Q: What surface of the DUF3887 domain-containing protein from Mycolicibacterium insubricum does this nanobody cover?

Target: MAVVALLLATMTGCSRHDDSTQPSPDAAQHAVALLDALVRGDTGDVTAEFDSTMRESLSADQLAVSWAGYQSMLGAYQSHGDPTQVARGDLTVVSVPLTMANAPGEFRVTFRPDGTVAGLWLLKAGVPIP

Starting nanobody: QVQLVESGGGPVEAGGSLRLSCAASGRISSNYALAWFRQAPGKEREFLSVLFWGSGSTSIADSVKGRFTMSRDPAKITVYLQMNGLKPEDTAVYYCAAILLDTDDDGEIKVKRSDWGQGTQVTVSS

Folding the sequences together gives this model.
Amino acid sequence: MAVVALLLATMTGCSRHDDSTQPSPDAAQHAVALLDALVRGDTGDVTAEFDSTMRESLSADQLAVSWAGYQSMLGAYQSHGDPTQVARGDLTVVSVPLTMANAPGEFRVTFRPDGTVAGLWLLKAGVPIP
Amino acid sequence: QVQLVESGGGPVEAGGSLRLSCAASGRISSNYALAWFRQAPGKEREFLSVLFWGSGSTSIADSVKGRFTMSRDPAKITVYLQMNGLKPEDTAVYYCAAILLDTDDDGEIKVKRSDWGQGTQVTVSS
């Protein structure tokens, strides 16, 4: 589990009264923006989007170390592919395929309905969404 | 657990150089990373560099690329931060951290624990 593995905490969700549950196209763009910030080293910009639970469990420092470690394993980041998304209850899970120098990866982000990040994962390619 | 002792801080004039050391006690296995951070007065702690003990590879933050480099002496279980071209803005307490990484079969990398030194003050005068 990456530094962020504790980030997919089981949130006993607040019920939202607007329950249009179609995954938002904005979620895919949001995940790519977070990836771009991570790649630039702007880890504080990433953690600023976290919900309160994630902010308490993953610091910008820890995220920076995790990203460096991920690249030491899979090779340097090169590019990303088109994001895909699925709904899991009221959460939206976005998967961004990564081209890395030595092996493919995946950047995966889970968004709450309010747009905050409830989970963030640095994965090998092909890990199923639970 | 890893105990860390930073040294090599102190006053230095702008444009000067310092080399910080961080000596680790105890056993450092291949799944540790050793990292440098700094905290200037009134600011949040800033990541500077990391060295992965198993591979010896390093990564350095863009803000100090070209001026700071990280290296190690494996025999002494020690990492270094070489700081060149120092500016008053580099004034901070510099911290070493030992970060235990865990990697599962899925390629997920996680921080299992972190141990921090007490810090060493660097003061850059104009």
């Amino acid at each position: 589990m990456a530094v962020v593995a504790l980030l997919l905490a089981t949130m006993t969700g607040c019920s939202r009264h607007d329950d249009s549950t179609q995954p938002s196209p904005d979620a895919a763009q949001h995940a790519v923006a977070l990836l771009d910030a991570l790649v630039r080293g702007d880890t504080g910009d990433v953690t600023a989007e976290f919900d309160s639970t994630m902010r308490e469990s993953l610091s910008a420092d820890q995220l920076a170390v995790s990203w460096a470690g991920y690249q030491s394993m899979l090779g340097a980041y090169q590019s990303h592919g088109d994001p895909t998304q699925v709904a899991r209850g009221d959460l939206t899970v976005v998967s961004v395929p990564l081209t890395m120098a030595n092996a493919p990866g995946e950047f995966r982000v889970t968004f709450r309905p309010d747009g905050t990040v409830a989970g963030l994962w640095l994965l090998k390619a092909g890990v199923p969404i639970p | 657990q890893v105990q860390l002792v930073e040294s090599g801080g102190g006053p230095v004039e702008a444009g000067g150089s310092l080399r910080l050391s961080c000596a680790a006690s105890g056993r450092i296995s291949s799944n540790y990373a050793l990292a440098w951070f700094r905290q200037a007065p009134g600011k949040e702690r800033e990541f500077l560099s990391v060295l992965f003990w198993g591979s010896g590879s390093t990564s350095i933050a863009d803000s100090v690329k070209g001026r700071f480099t990280m290296s190690r002496d494996p025999a002494k279980i020690t990492v270094y931060l070489q700081m060149n071209g120092l500016k008053p803005e580099d004034t901070a307490v510099y911290y070493c951290a030992a970060i235990l990484l865990d990697t599962d079969d899925d390629g997920e990398i996680k921080v299992k624990r972190s141990d921090w030194g007490q810090g060493t003050q660097v003061t850059v005068s104009s």

A: Mainly a helical stretch from the target's Asp61 to Met73, plus the area around its Trp121. The nanobody's framework meets one end, with Arg45 forming a salt bridge to target Asp61, while CDR2 and CDR3 cover the rest. Numbering is sequential along each chain. Every structure and binding effect here is computed, not measured.

Q: Would asparagine in place of the nanobody's Glu108, with phenylalanine in place of Lys110, be a predicted step backward?

A: No, more like standing still. Position 108, in CDR3, trades packing on target Trp121 for a graze of Leu123, and neither side chain at 110 makes steady contact. The starting design remains the parent, the best so far on which mutations are made.

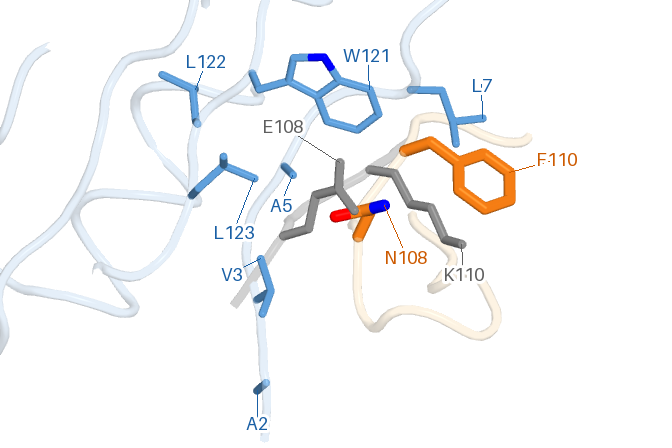
Asn108 and Phe110 near target Trp121 and Leu123, with old side chains gray, new ones orange and target residues blue. Here and below, any dashes link polar atoms that lie close in one sampled model; a bond that most other predictions lack is treated as absent in the text.

Q: True or false: tyrosine in place of Glu108 is expected to favor binding.

A: False; predicted binding is about unchanged. Tyr108 leaves target Trp121, packs against Val3, Ala5 and Leu123, and forms a backbone hydrogen bond with Val3. The exchange seems even, and the parent stays.

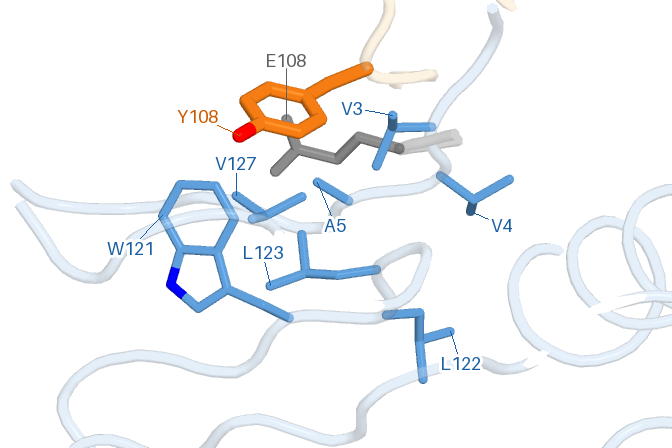
Tyr108 with target Val3, Ala5, Trp121 and Leu123.

Q: Tell me whether valine in place of Phe52, with threonine in place of Ile109, affects binding.

A: It seems to: modelled binding weakens. CDR2's Phe52 covers target Ala68, Gly69 and Ser72, whereas valine reaches only Ser72. Position 109 leaves target Val3, Gly69 and Met73 for Tyr70 and the Leu122 backbone, and the nanobody shifts. Either loss of hydrophobic bulk could be responsible.

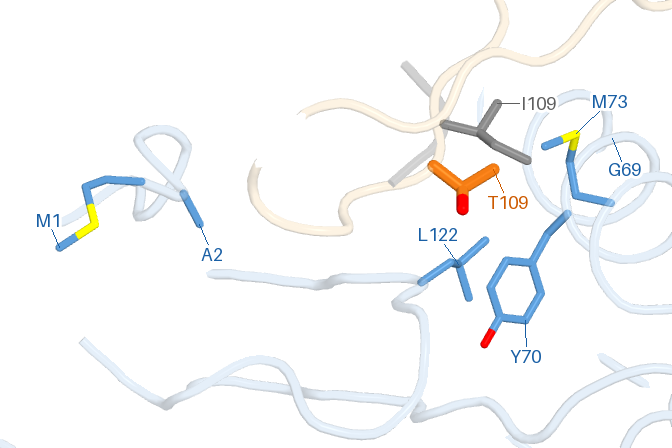
Thr109 with target Gly69, Tyr70, Met73 and Leu122.

Q: How does arginine in place of Ile109 fare against the parent?

A: Far worse, by prediction. Isoleucine rests on target Gly69 and Met73, but with arginine no reliable binding arrangement emerges. A long, charged side chain probably suits this nonpolar patch poorly.

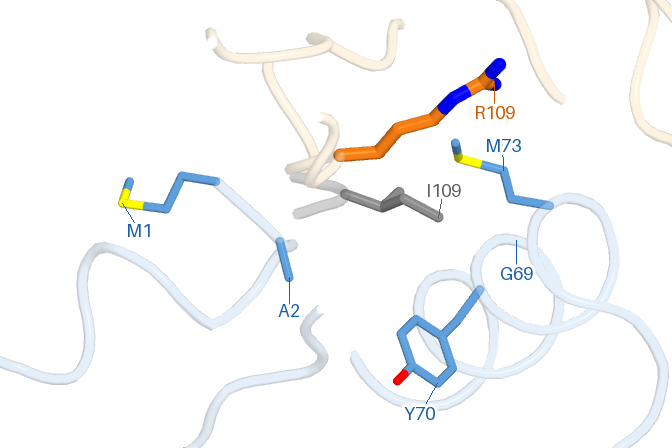
Arg109, laid onto the parent's pose, near target Gly69, Tyr70 and Met73.

Q: Would arginine in place of Lys110, with aspartate in place of Ser114, set the nanobody back?

A: No, it is a predicted step forward, and this design becomes the parent. Unlike serine, Asp114 in CDR3 hydrogen-bonds to target Gln62, whose amide is a natural partner for a carboxylate. Position 110 still has no steady contact, though the pairing leaves the credit unsettled.

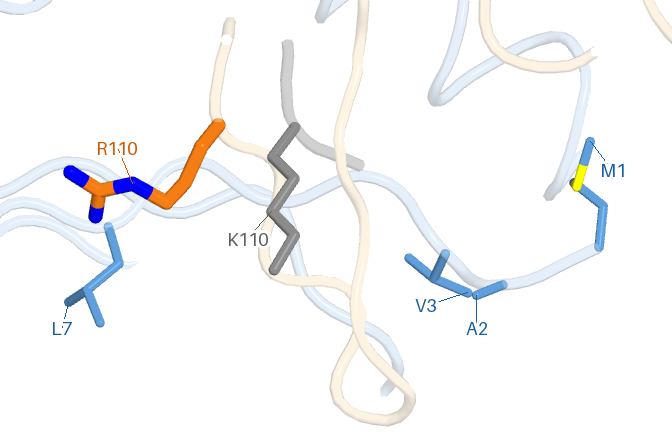
Arg110 with target Met1, Ala2, Val3 and Leu7.

Q: True or false: isoleucine in place of Asp114 would favor binding.

A: False; it is predicted to disfavor it. Isoleucine only brushes target Gln62 and cannot replace the hydrogen bond. New packing of the nanobody's Val111 on target Val65 apparently does not compensate.

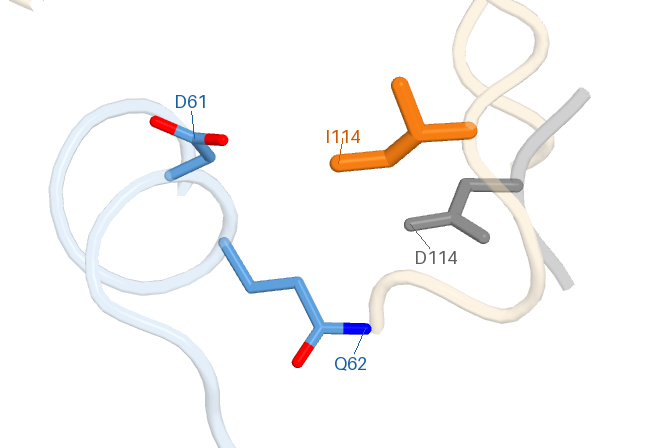
Ile114 beside target Asp61 and Gln62.

Q: Does leucine in place of Ser59 affect binding?

A: It appears to: computed binding weakens. This CDR2 position goes from grazing target Ala68 to packing against it, but framework Phe47 loses target Val65. The added bulk may disturb the neighboring fit.

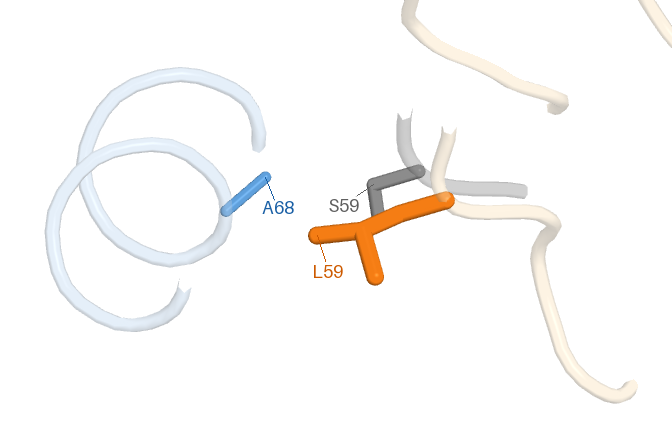
Leu59 beside target Ala68.

Q: Briefly, how does methionine in place of Glu108, with threonine in place of Asp114, fare?

A: Much worse in the prediction. Position 108 swaps light contact with target Val3, Ala5 and Leu7 for light contact with Leu122 and Leu123, and Thr114 loses the bond to Gln62. The nanobody also shifts, bringing its Glu46 near the like-charged target Asp42. Any of these could contribute.

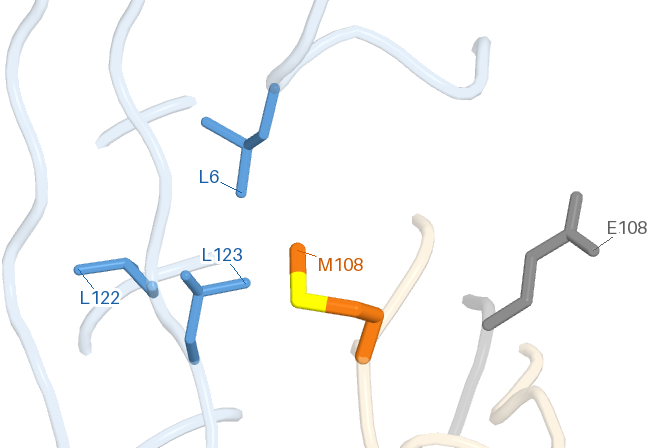
Met108 near target Leu6, Leu122 and Leu123, with the parent laid onto the new pose.

Q: Would asparagine in place of Val111 be a step backward?

A: Yes, predicted binding worsens sharply. This CDR3 valine packs against target Gln62, and with asparagine the complex has no dependable placement. Valine's nonpolar, branched shape may support both the contact and the loop.

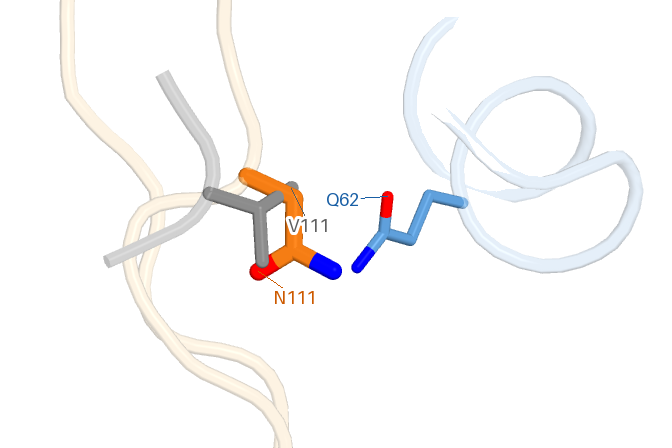
Asn111, laid onto the parent's pose, beside target Gln62.

Q: True or false: leucine in place of Phe52, with asparagine in place of Glu108, would favor binding.

A: False; modelled binding declines. Asn108 gains packing on target Trp121 and Leu123 and a hydrogen bond to the Leu122 backbone, but Leu52 leaves Ala68 and Gly69 and only skims Ser72. The nanobody moves, losing its Arg45 salt bridge and Asp114 hydrogen bond. A flat ring may suit those small helix residues better, though this design does not isolate it.

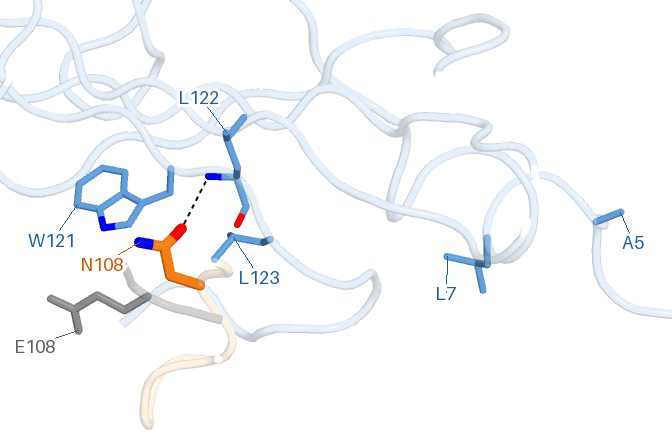
Asn108 with target Trp121, Leu122 and Leu123.

Q: Tell me whether threonine in place of Ile109, on its own, affects binding.

A: It seems to: predicted binding weakens. In this parent isoleucine packs on target Val4, whereas the smaller, more polar threonine just grazes Ser66. The position appears to need hydrophobic bulk.

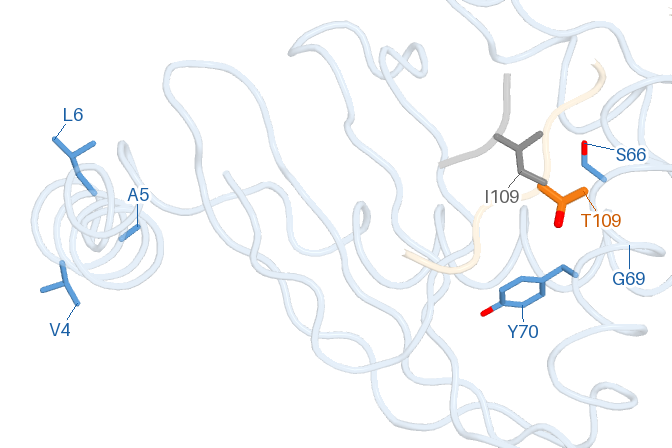
Thr109 with target Val4, Ser66, Gly69 and Tyr70.

Q: How does valine in place of Thr103, with leucine in place of Gly107, compare with the parent?

A: It is predicted to fare better and becomes the parent. Val103 packs on target Met73, where threonine only brushed Ala2. Leu107 trades glycine's backbone hydrogen bond with target Val3 for packing on Leu74 and Lys124. The nanobody's Glu108 also gains a hydrogen bond to target Trp121, and its Ile109 reaches Ser66. Together, the two CDR3 mutations plausibly bury more nonpolar surface.

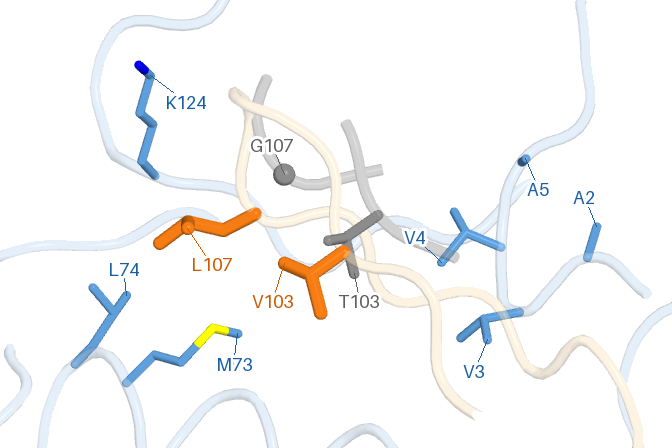
Val103 and Leu107 with target Met73, Leu74 and Lys124.

Q: Would isoleucine in place of Leu107, with glycine in place of Arg110, be a step backward?

A: Yes, a large one by prediction. Ile107 keeps target Leu74 and Lys124 and adds Tyr70 and Met73, while position 110 has no steady contact either way. Glu108 loses its bond to target Trp121, but the contacts hardly explain so large a drop. Glycine may loosen the loop.

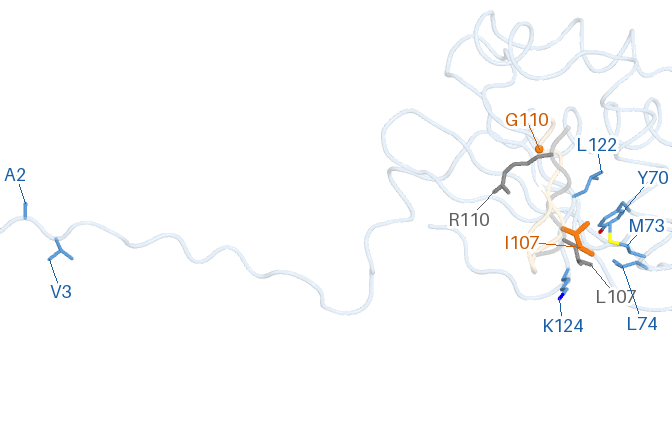
Ile107 and Gly110 with target Tyr70, Met73, Leu74 and Lys124.

Q: True or false: in this parent, tyrosine in place of Glu108 would favor binding.

A: True, as modelled, and it is carried forward. Tyrosine gives up the hydrogen bond to target Trp121 but still packs against it, perhaps offering the indole a better nonpolar partner. The same mutation is neutral in the starting design, where it lies elsewhere, so its value seems to depend on the surrounding loop.

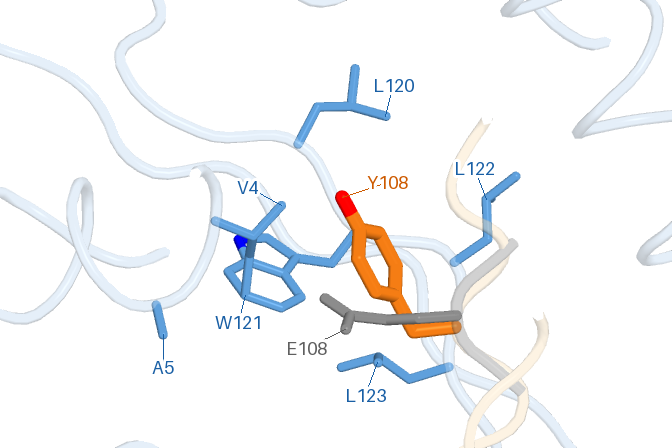
Tyr108 with target Leu120, Trp121, Leu122 and Leu123.

Q: Does leucine in place of Ile109, with proline in place of Arg110, affect binding?

A: It seems to: computed binding falls steeply. Ile109 now packs against target Ser66, Gly69, Tyr70 and Met73, whereas leucine only skims Ser66 and Leu122. Proline loses arginine's contact with target Met1 and may bend the loop unfavorably. A new backbone hydrogen bond from Tyr108 to target Leu122 is apparently not enough.

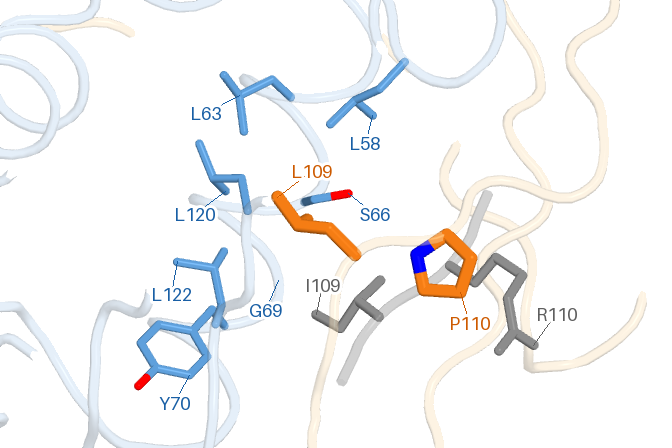
Leu109 and Pro110 with target Ser66, Gly69, Tyr70 and Leu122.

Q: How does valine in place of Ile109, with glutamine in place of Arg110, fare?

A: Worse, in the model. Valine, one carbon shorter, keeps target Ser66 and Gly69 but misses Tyr70 and Met73. Glutamine loses target Met1, so both mutations may cost something.

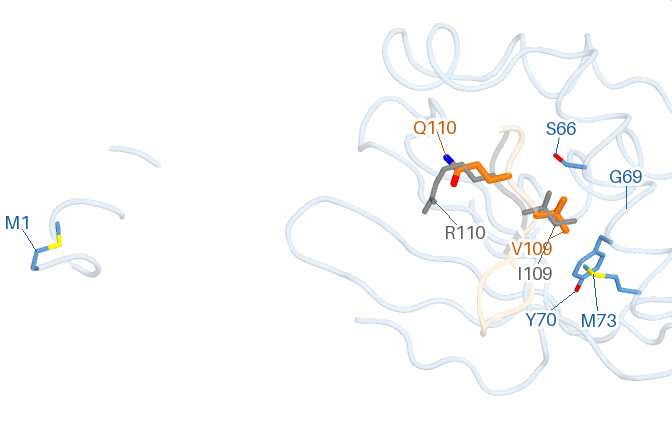
Val109 and Gln110 with target Met1, Ser66, Gly69, Tyr70 and Met73.

Q: Would alanine in place of Asp114 be a step backward?

A: Yes, predicted binding is far worse. The hydrogen bond to target Gln62 disappears, and the nanobody's Leu107 loses contact with target Met73. This suggests aspartate helps seat the whole loop.

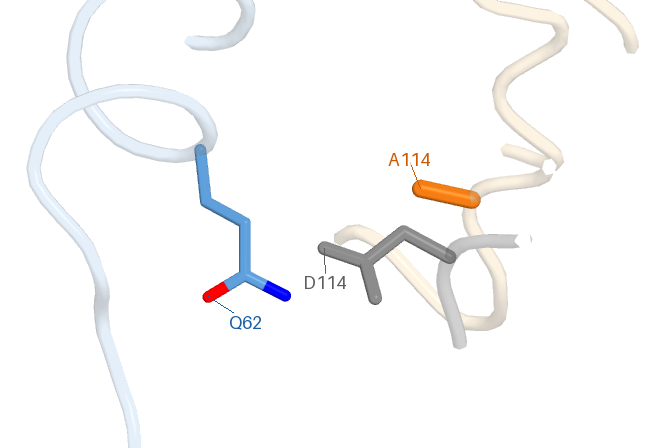
Ala114 beside target Gln62.

Q: True or false: tyrosine in place of Arg110 would favor binding.

A: False; it is expected to disfavor it. Arginine lies against target Met1, while tyrosine finds no steady partner. Arginine's flexible reach or its charge may matter.

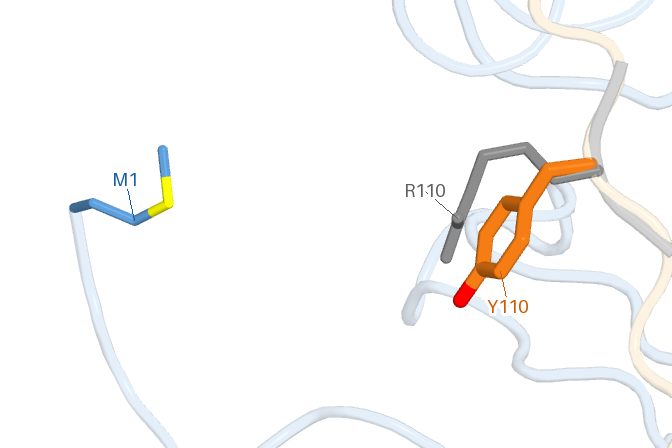
Tyr110 near target Met1.

Q: Which design is best overall?

A: The one carrying Val103, Leu107, Tyr108, Arg110 and Asp114, all in CDR3. It is predicted to bind far better than the start, with a confidently modelled interface.

Its sequence: QVQLVESGGGPVEAGGSLRLSCAASGRISSNYALAWFRQAPGKEREFLSVLFWGSGSTSIADSVKGRFTMSRDPAKITVYLQMNGLKPEDTAVYYCAAILLDVDDDLYIRVKRDDWGQGTQVTVSS

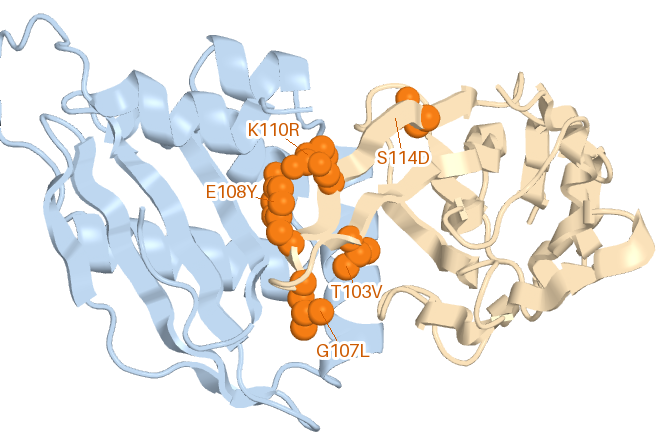
The final complex, target pale blue and nanobody pale orange, with side chains that differ from the start as orange spheres.

Q: What does this target want from a binder?

A: The predictions favor hydrophobic cover along its helix: Phe52 over target Ala68 and Gly69, Ile109 across target Ser66, Gly69, Tyr70 and Met73, and Val103 and Leu107 around target Met73 and Leu74. With those present, they favor an aromatic Tyr108 against target Trp121, and Arg110 by target Met1. At the helix's polar end they favor Arg45 paired with target Asp61, and Asp114 bonded to target Gln62 with Val111 packed alongside.

They disfavor charged or polar residues at the nanobody's position 109, asparagine at 111, leucine at 59 and replacing Asp114. Smaller side chains at 52, and glycine or proline at 110, also look risky, though each appears only alongside another mutation.